The target was the thiol:disulfide interchange protein DsbA from Xanthomonadaceae, a member of the enzyme family that introduces disulfide bonds into bacterial periplasmic proteins. Its binding site was a largely helical surface on which small and nonpolar residues lay among histidines and charged side chains.

Target sequence: MMRPLTLTLPLLLILAACNKPAETPATNDSAPASATPASAGTAPPEAGGETAPPPAQTTAKDNLVPGKDYELVENGQPLQPLDGKVEVVEVFAYPCGHCAAFNPLVESWKKKLPADVRFNAVPLPSSDNDPAARVYYAAETTGQLDKVHQAMFDAIHLKRALRPNATSQDILDYLGKQGVDTQLLGEAMNSFAMTARLGQGYQFAQRSGVTGTPTLVVNGKYRVLGRSHEEQLQIANGLIAKERAAGAQ

Starting minibinder, 69 residues: QKFRFSSEEDLESLEESLKYLKQLIAVDEEELKKSTDPEDLEELSAELEDLMEAYDETREFYEEYLRQQ

Structure prediction before any mutation:
């Protein structure tokens, strides 16, 4: 009911006020602070030079609490065989604003992962033929993720060069201007194997109980909770450490 | 030493995320001024609310982290 905001807008609050911006009373404290103060107040007062931060608070969460920090996935399975590794999967979508905001943190975080921790991403499709989900897998298969992944988030959210529901042709035309091999990409997007990849990823997300994006899943066993993007990464680090310790016997 | 994270690298990642969020917010605010399509206006408003929430959450985490230094 709340998902189609355009459908519910005239029904519920038109009686009192029609302007969503005028009816965002929680934003009069947040909106002014978020619009301006971050530029001046976010400059670190050289805090990094004055105190040694506790590594556990910034890198891994201690005392993980089931039901608060994560949910156990009943009969869960990893996306790929673990083969002695720990797996972290990000279930995401290119049209998702939270996913766009999360991606710089994820990219920095995943560079610091140990060699025995594997990161995968799974696009959550909005339809059987979701072109944005297809382009992720096509870019992965053709070795073009470095050119495609961030460019897709930027094209939708930063440059507004692609609509959230852009067609395959719109995506290919745009990415070609970014130097992507779009003949190769387009062939992969239309391949028979692509249908299997979309199905596998969707089944993983469903099996893992994923209902929104972004969501992190560790070893197919733990669906990460957390109120902020940084808290989610701290919880994931704690789960990684737990699973690595269990695997070390 | 891949397991060791420094506070300076974590702070830099948070600062980069806040900067990116500010850019995304500014783009949506500018697009709201330009658009006349009611469906685009609803989508932009919803995304802007989401981005502003993400900004506030990241900022609160960043400020809490600084207080613990």

All structures and effects on binding were computed rather than measured. In the starting model, the binder's first helix laid Ser17, Leu21 and Leu24 against target Leu105, Ala101 and Leu158, while its Tyr20 hydrogen bonded to target Gln150 and Asp154. The second helix ran past target Gly97, His98, Ser228 and Glu230, and acidic binder residues paired with target Lys112, Arg160 and Arg163. Each design was made from, and compared with, the best sequence up to that point, termed the template.

Substituting glutamine 1 to methionine left predicted binding unchanged. The glutamine, in the binder's N-terminal loop, had no stable contact. The methionine reached target Lys61 and Glu231 in a shifted pose, but these charged neighbors probably offered little to a nonpolar side chain. The template was retained.

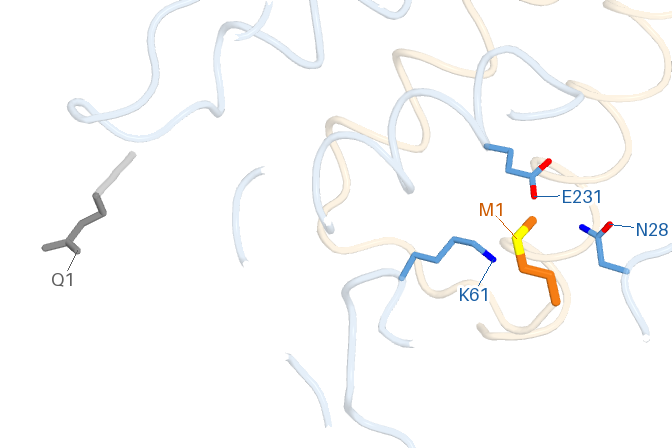
Glutamine 1 to methionine, with the old side chain in gray, the new one in orange, and target Asn28, Lys61 and Glu231 in blue. The close-ups each come from a single predicted structure, whose polar contacts are dashed; some don't hold up in repeat predictions, and the text doesn't count them.

A design combining tyrosine 20 to phenylalanine, lysine 22 to isoleucine, aspartate 40 to glutamate and aspartate 50 to isoleucine had far weaker predicted binding and was discarded. It could not be placed reliably on the target. In the template, Tyr20 had supplied hydrogen bonds, Lys22 had no steady partner, and second-helix Asp40 and Asp50 had met target Arg163 and His98, respectively. Loss of the tyrosine hydroxyl was a plausible cause, but the substitutions were not separated.

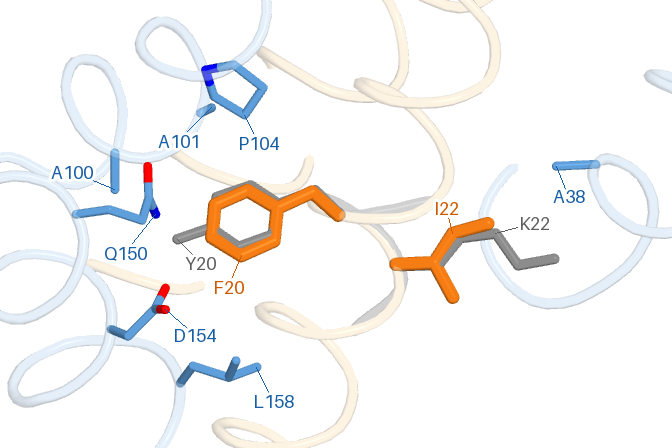
Tyrosine 20 to phenylalanine and lysine 22 to isoleucine, overlaid on the earlier pose, with target Pro104, Gln150, Asp154 and Leu158.

Glutamine 68 to serine was expected neither to help nor to hurt, and was not kept. This position near the end of the second helix went from having no regular contact to grazing target Pro54, which suggested a peripheral role.

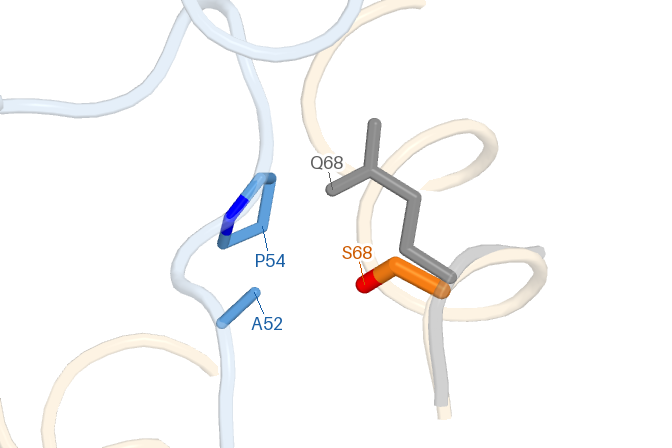
Glutamine 68 to serine, with target Ala52 and Pro54.

With glutamate 47 to tyrosine, predicted binding stayed about the same. The second-helix glutamate had formed a hydrogen bond to target His157 and a salt bridge to Arg160. The tyrosine instead lay against target Gly97 and hydrogen bonded to its backbone, apparently an even exchange. The template stood.

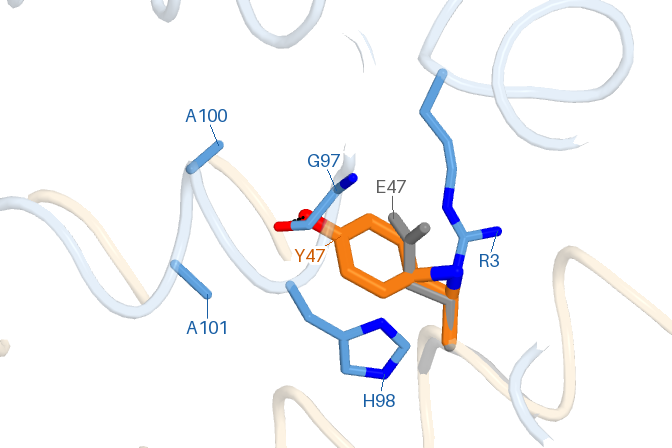
Glutamate 47 to tyrosine, with target Gly97, His98, Ala100 and Ala101.

Changing phenylalanine 61 to glycine made no appreciable difference to predicted binding and was not adopted. The ring, on the second helix, had rested against target Glu230 and Gln234, whereas glycine held no contact. Aromatic packing on these polar residues seemed to contribute little.

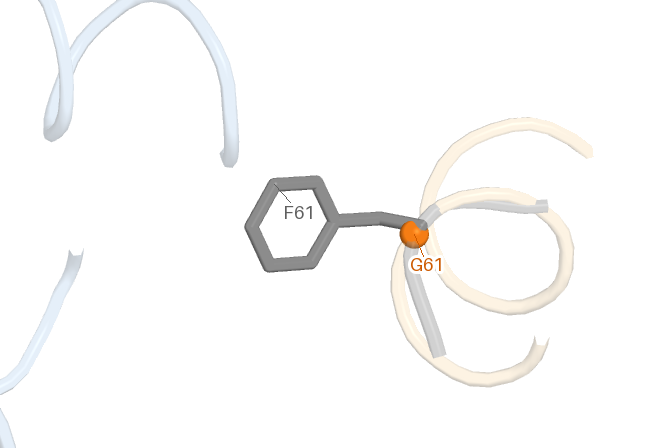
Phenylalanine 61 to glycine, with no target residue close enough to be drawn.

Alanine 46 to leucine was also neutral in the prediction, and the template was unchanged. Neither side chain at this second-helix position engaged the target consistently, so the added bulk presumably had nothing to cover.

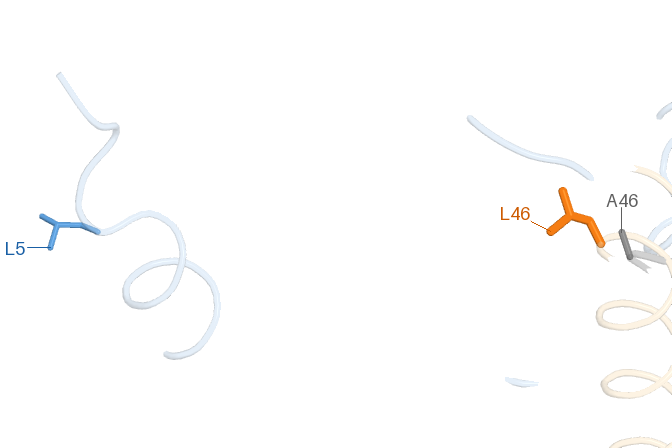
Alanine 46 to leucine, with target Leu5.

Serine 13 to alanine gave stronger predicted binding, and this design became the template. The first-helix serine had hydrogen bonded to target Ser108, while alanine only brushed Ser108 and Leu105. As the pose shifted, binder Tyr20 gained packing on target Ala100 and binder Leu24 on target Ala101, although binder Glu47 lost its salt bridge. Alanine favors helices and has no hydroxyl to strip of water, which may have outweighed the lost hydrogen bond.

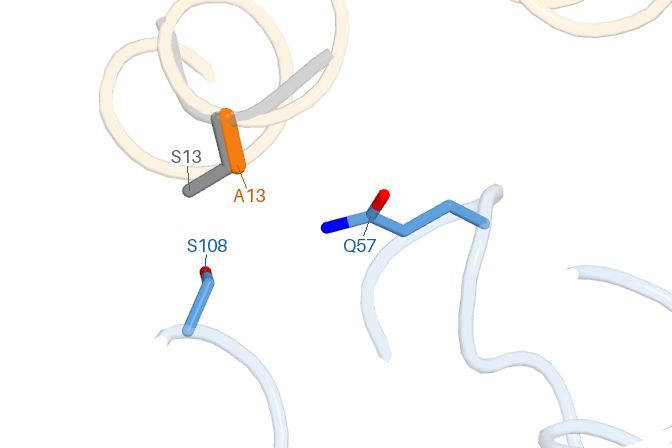
Serine 13 to alanine, with target Gln57 and Ser108.

The substitution of leucine 51 to phenylalanine was expected to help greatly and was carried forward. In the template, this second-helix leucine had only skimmed target Gly97 and Ala101, but the phenylalanine packed against both. Such small residues leave room on a helix surface, and the broad ring probably filled it better. The binder also resettled: Phe5 gained contact with target Thr58 and Trp109, and Tyr20 with target Leu158, while Tyr20 and Leu21 moved off target Ala101.

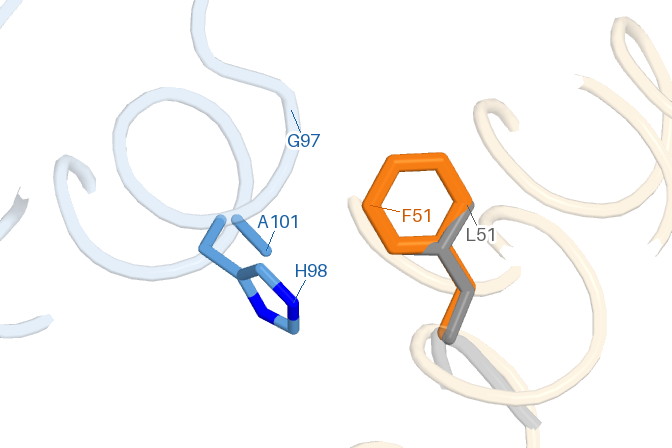
Leucine 51 to phenylalanine, with target Gly97, His98 and Ala101.

Together, lysine 2 to glycine, glutamate 31 to alanine and glutamate 57 to glutamine left predicted binding level with the template and were not kept. Binder position 2 remained without a partner, and position 31 stayed in marginal contact with target Arg160. On the second helix, Glu57 had sat near the like charge of target Glu230, whereas glutamine hydrogen bonded to the backbone of target Arg227 and touched Ser228. This seemingly better match brought no net gain.

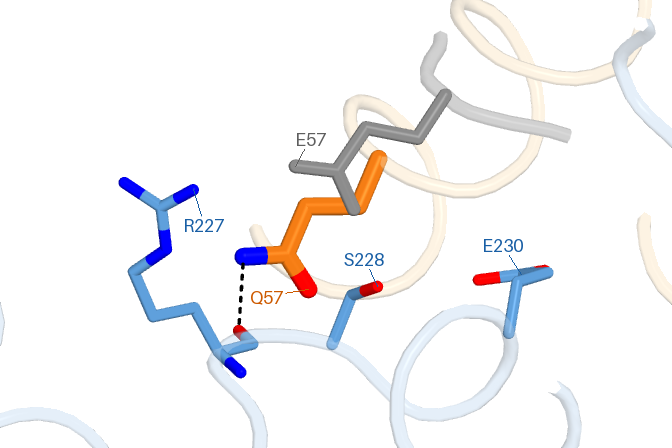
Glutamate 57 to glutamine in the combined design, with target Arg227, Ser228 and Glu230.

Tested alone, glutamate 57 to glutamine again had no clear effect on predicted binding, and the template remained. The glutamine made the same contacts, so the accompanying substitutions had probably not masked a benefit. The repulsion from target Glu230 may have been mild to begin with.

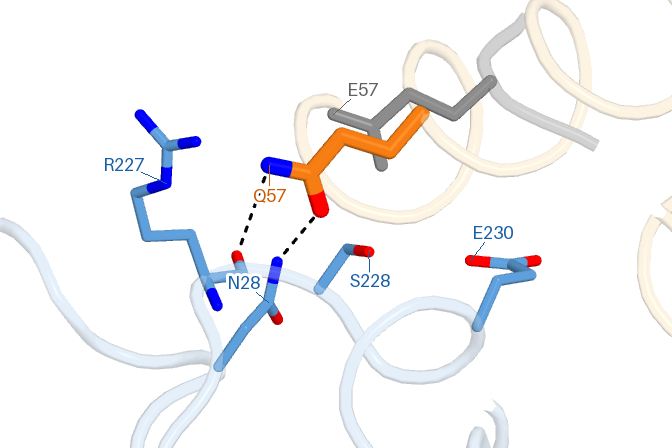
Glutamate 57 to glutamine alone, with target Arg227, Ser228 and Glu230.

Predicted binding was likewise insensitive to phenylalanine 5 to alanine, which was not retained. The loop phenylalanine had lain against target Thr58, Trp109 and Lys112. Alanine lost these contacts, and binder Phe3 left target Pro114, suggesting that packing by the N-terminal loop was dispensable.

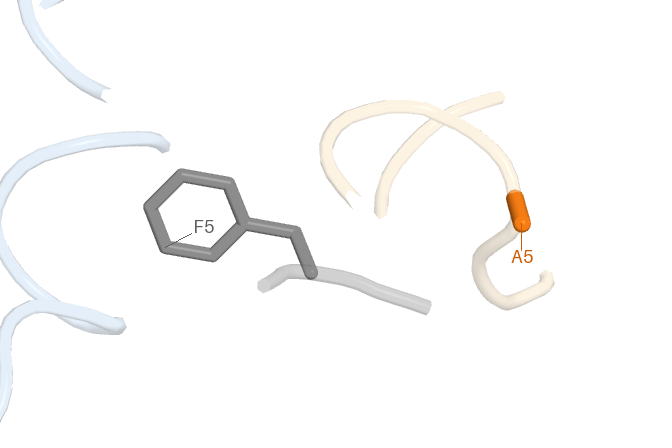
Phenylalanine 5 to alanine, with no target residue near enough to be shown.

The combination of glutamine 1 to methionine, valine 27 to alanine and alanine 54 to isoleucine strengthened predicted binding and became the template. Met1 had no lasting contact, and first-helix Ala27 kept the valine's contact with target Leu158 but not with Arg160. On the second helix, Ile54 reached target His98, Ala101 and His229, where alanine had made no steady contact. This new packing beside Phe51 was the likeliest source of the gain, although no design isolated it.

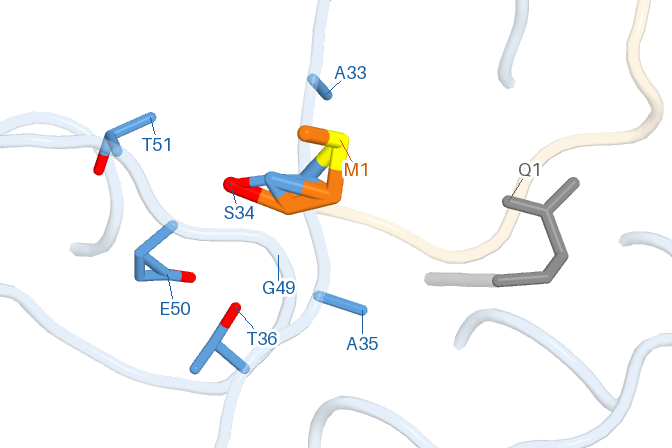
Glutamine 1 to methionine, with target Ala33 to Thr36 and Gly49 to Thr51.

Tyrosine 20 to aspartate was expected to hurt severely and was rejected. The tyrosine had packed against target Ala100, Pro104 and Leu158 while hydrogen bonding to Gln150 and Asp154. Aspartate kept only the Pro104 packing and brought a negative charge close to Asp154. Lost packing, lost hydrogen bonds and repulsion probably all contributed.

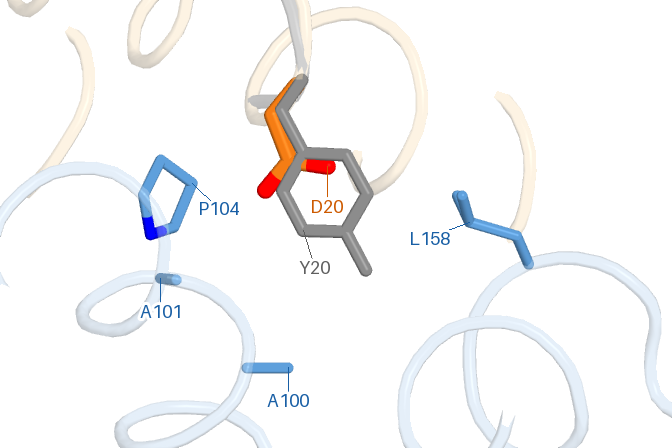
Tyrosine 20 to aspartate, with target Ala100, Ala101, Pro104 and Leu158.

For lysine 2 to glycine, serine 17 to alanine, glutamate 47 to alanine and glutamine 68 to serine, made together, predicted binding was stronger, and all were carried forward. Gly2 lightly touched target Thr59, Ser68 had no stable partner, and Ala47 gave up a salt bridge that the template made with target Arg160. Ala17 lay against target Leu105 as the serine had. A helix-favoring methyl group may have suited that leucine better, but the contacts alone did not explain the gain or assign it to one substitution.

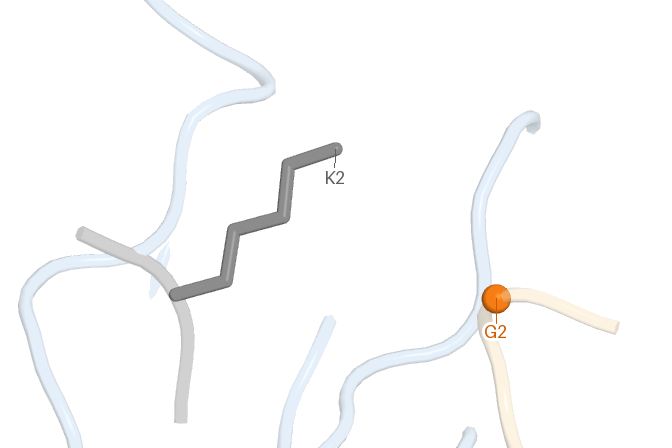
Lysine 2 to glycine, with no target residue within drawing range.

Glutamate 31 to alanine on its own did not alter predicted binding and was not adopted. Both side chains at this first-helix position contacted target Arg160, so the carboxylate appeared unnecessary.

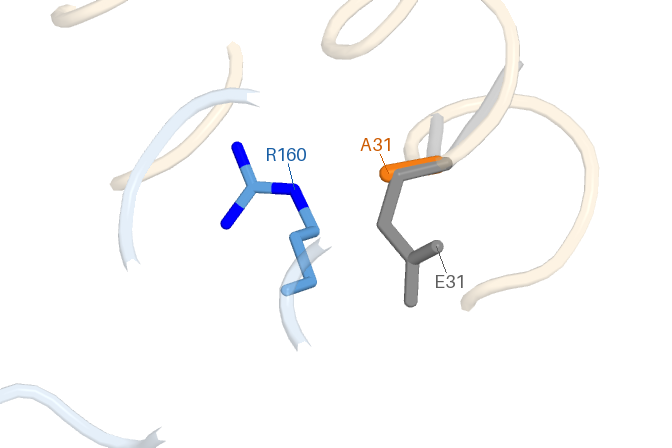
Glutamate 31 to alanine, with target Arg160.

The best design overall carried Met1, Gly2, Ala13, Ala17, Ala27, Ala47, Phe51, Ile54 and Ser68. Its predicted binding was far stronger than that of the starting design, and its interface was modelled with confidence.

Final sequence: MGFRFSSEEDLEALEEALKYLKQLIAADEEELKKSTDPEDLEELSAALEDFMEIYDETREFYEEYLRSQ

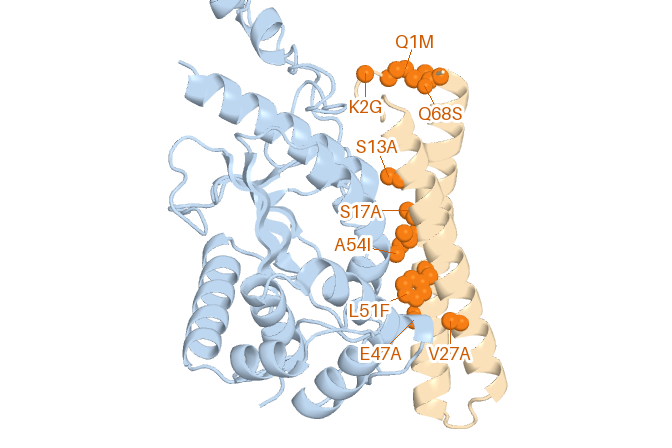
The final complex, with the target in pale blue, the binder in pale orange, and side chains that differ from the start as orange spheres.

Overall, the predictions favored a binder with tyrosine at position 20, its ring on target Ala100 and Pro104 and its hydroxyl bonded to Gln150 and Asp154. They also favored nonpolar bulk on the second helix: an aromatic ring at 51 over target Gly97 and, less certainly, isoleucine at 54 against target His98, Ala101 and His229. Near target Leu105, alanine was preferred to serine at 13 and possibly at 17. Binder Leu14, Leu21 and Leu24 added packing, and Asp10 and Asp28 formed salt bridges with target Lys112 and Arg160, although none of these was varied.

The main change to avoid was replacing Tyr20, particularly with a short acidic residue beside target Asp154. Single substitutions at binder positions 1, 5, 31, 46, 47, 57, 61 and 68 made little predicted difference, even where they added or removed contacts.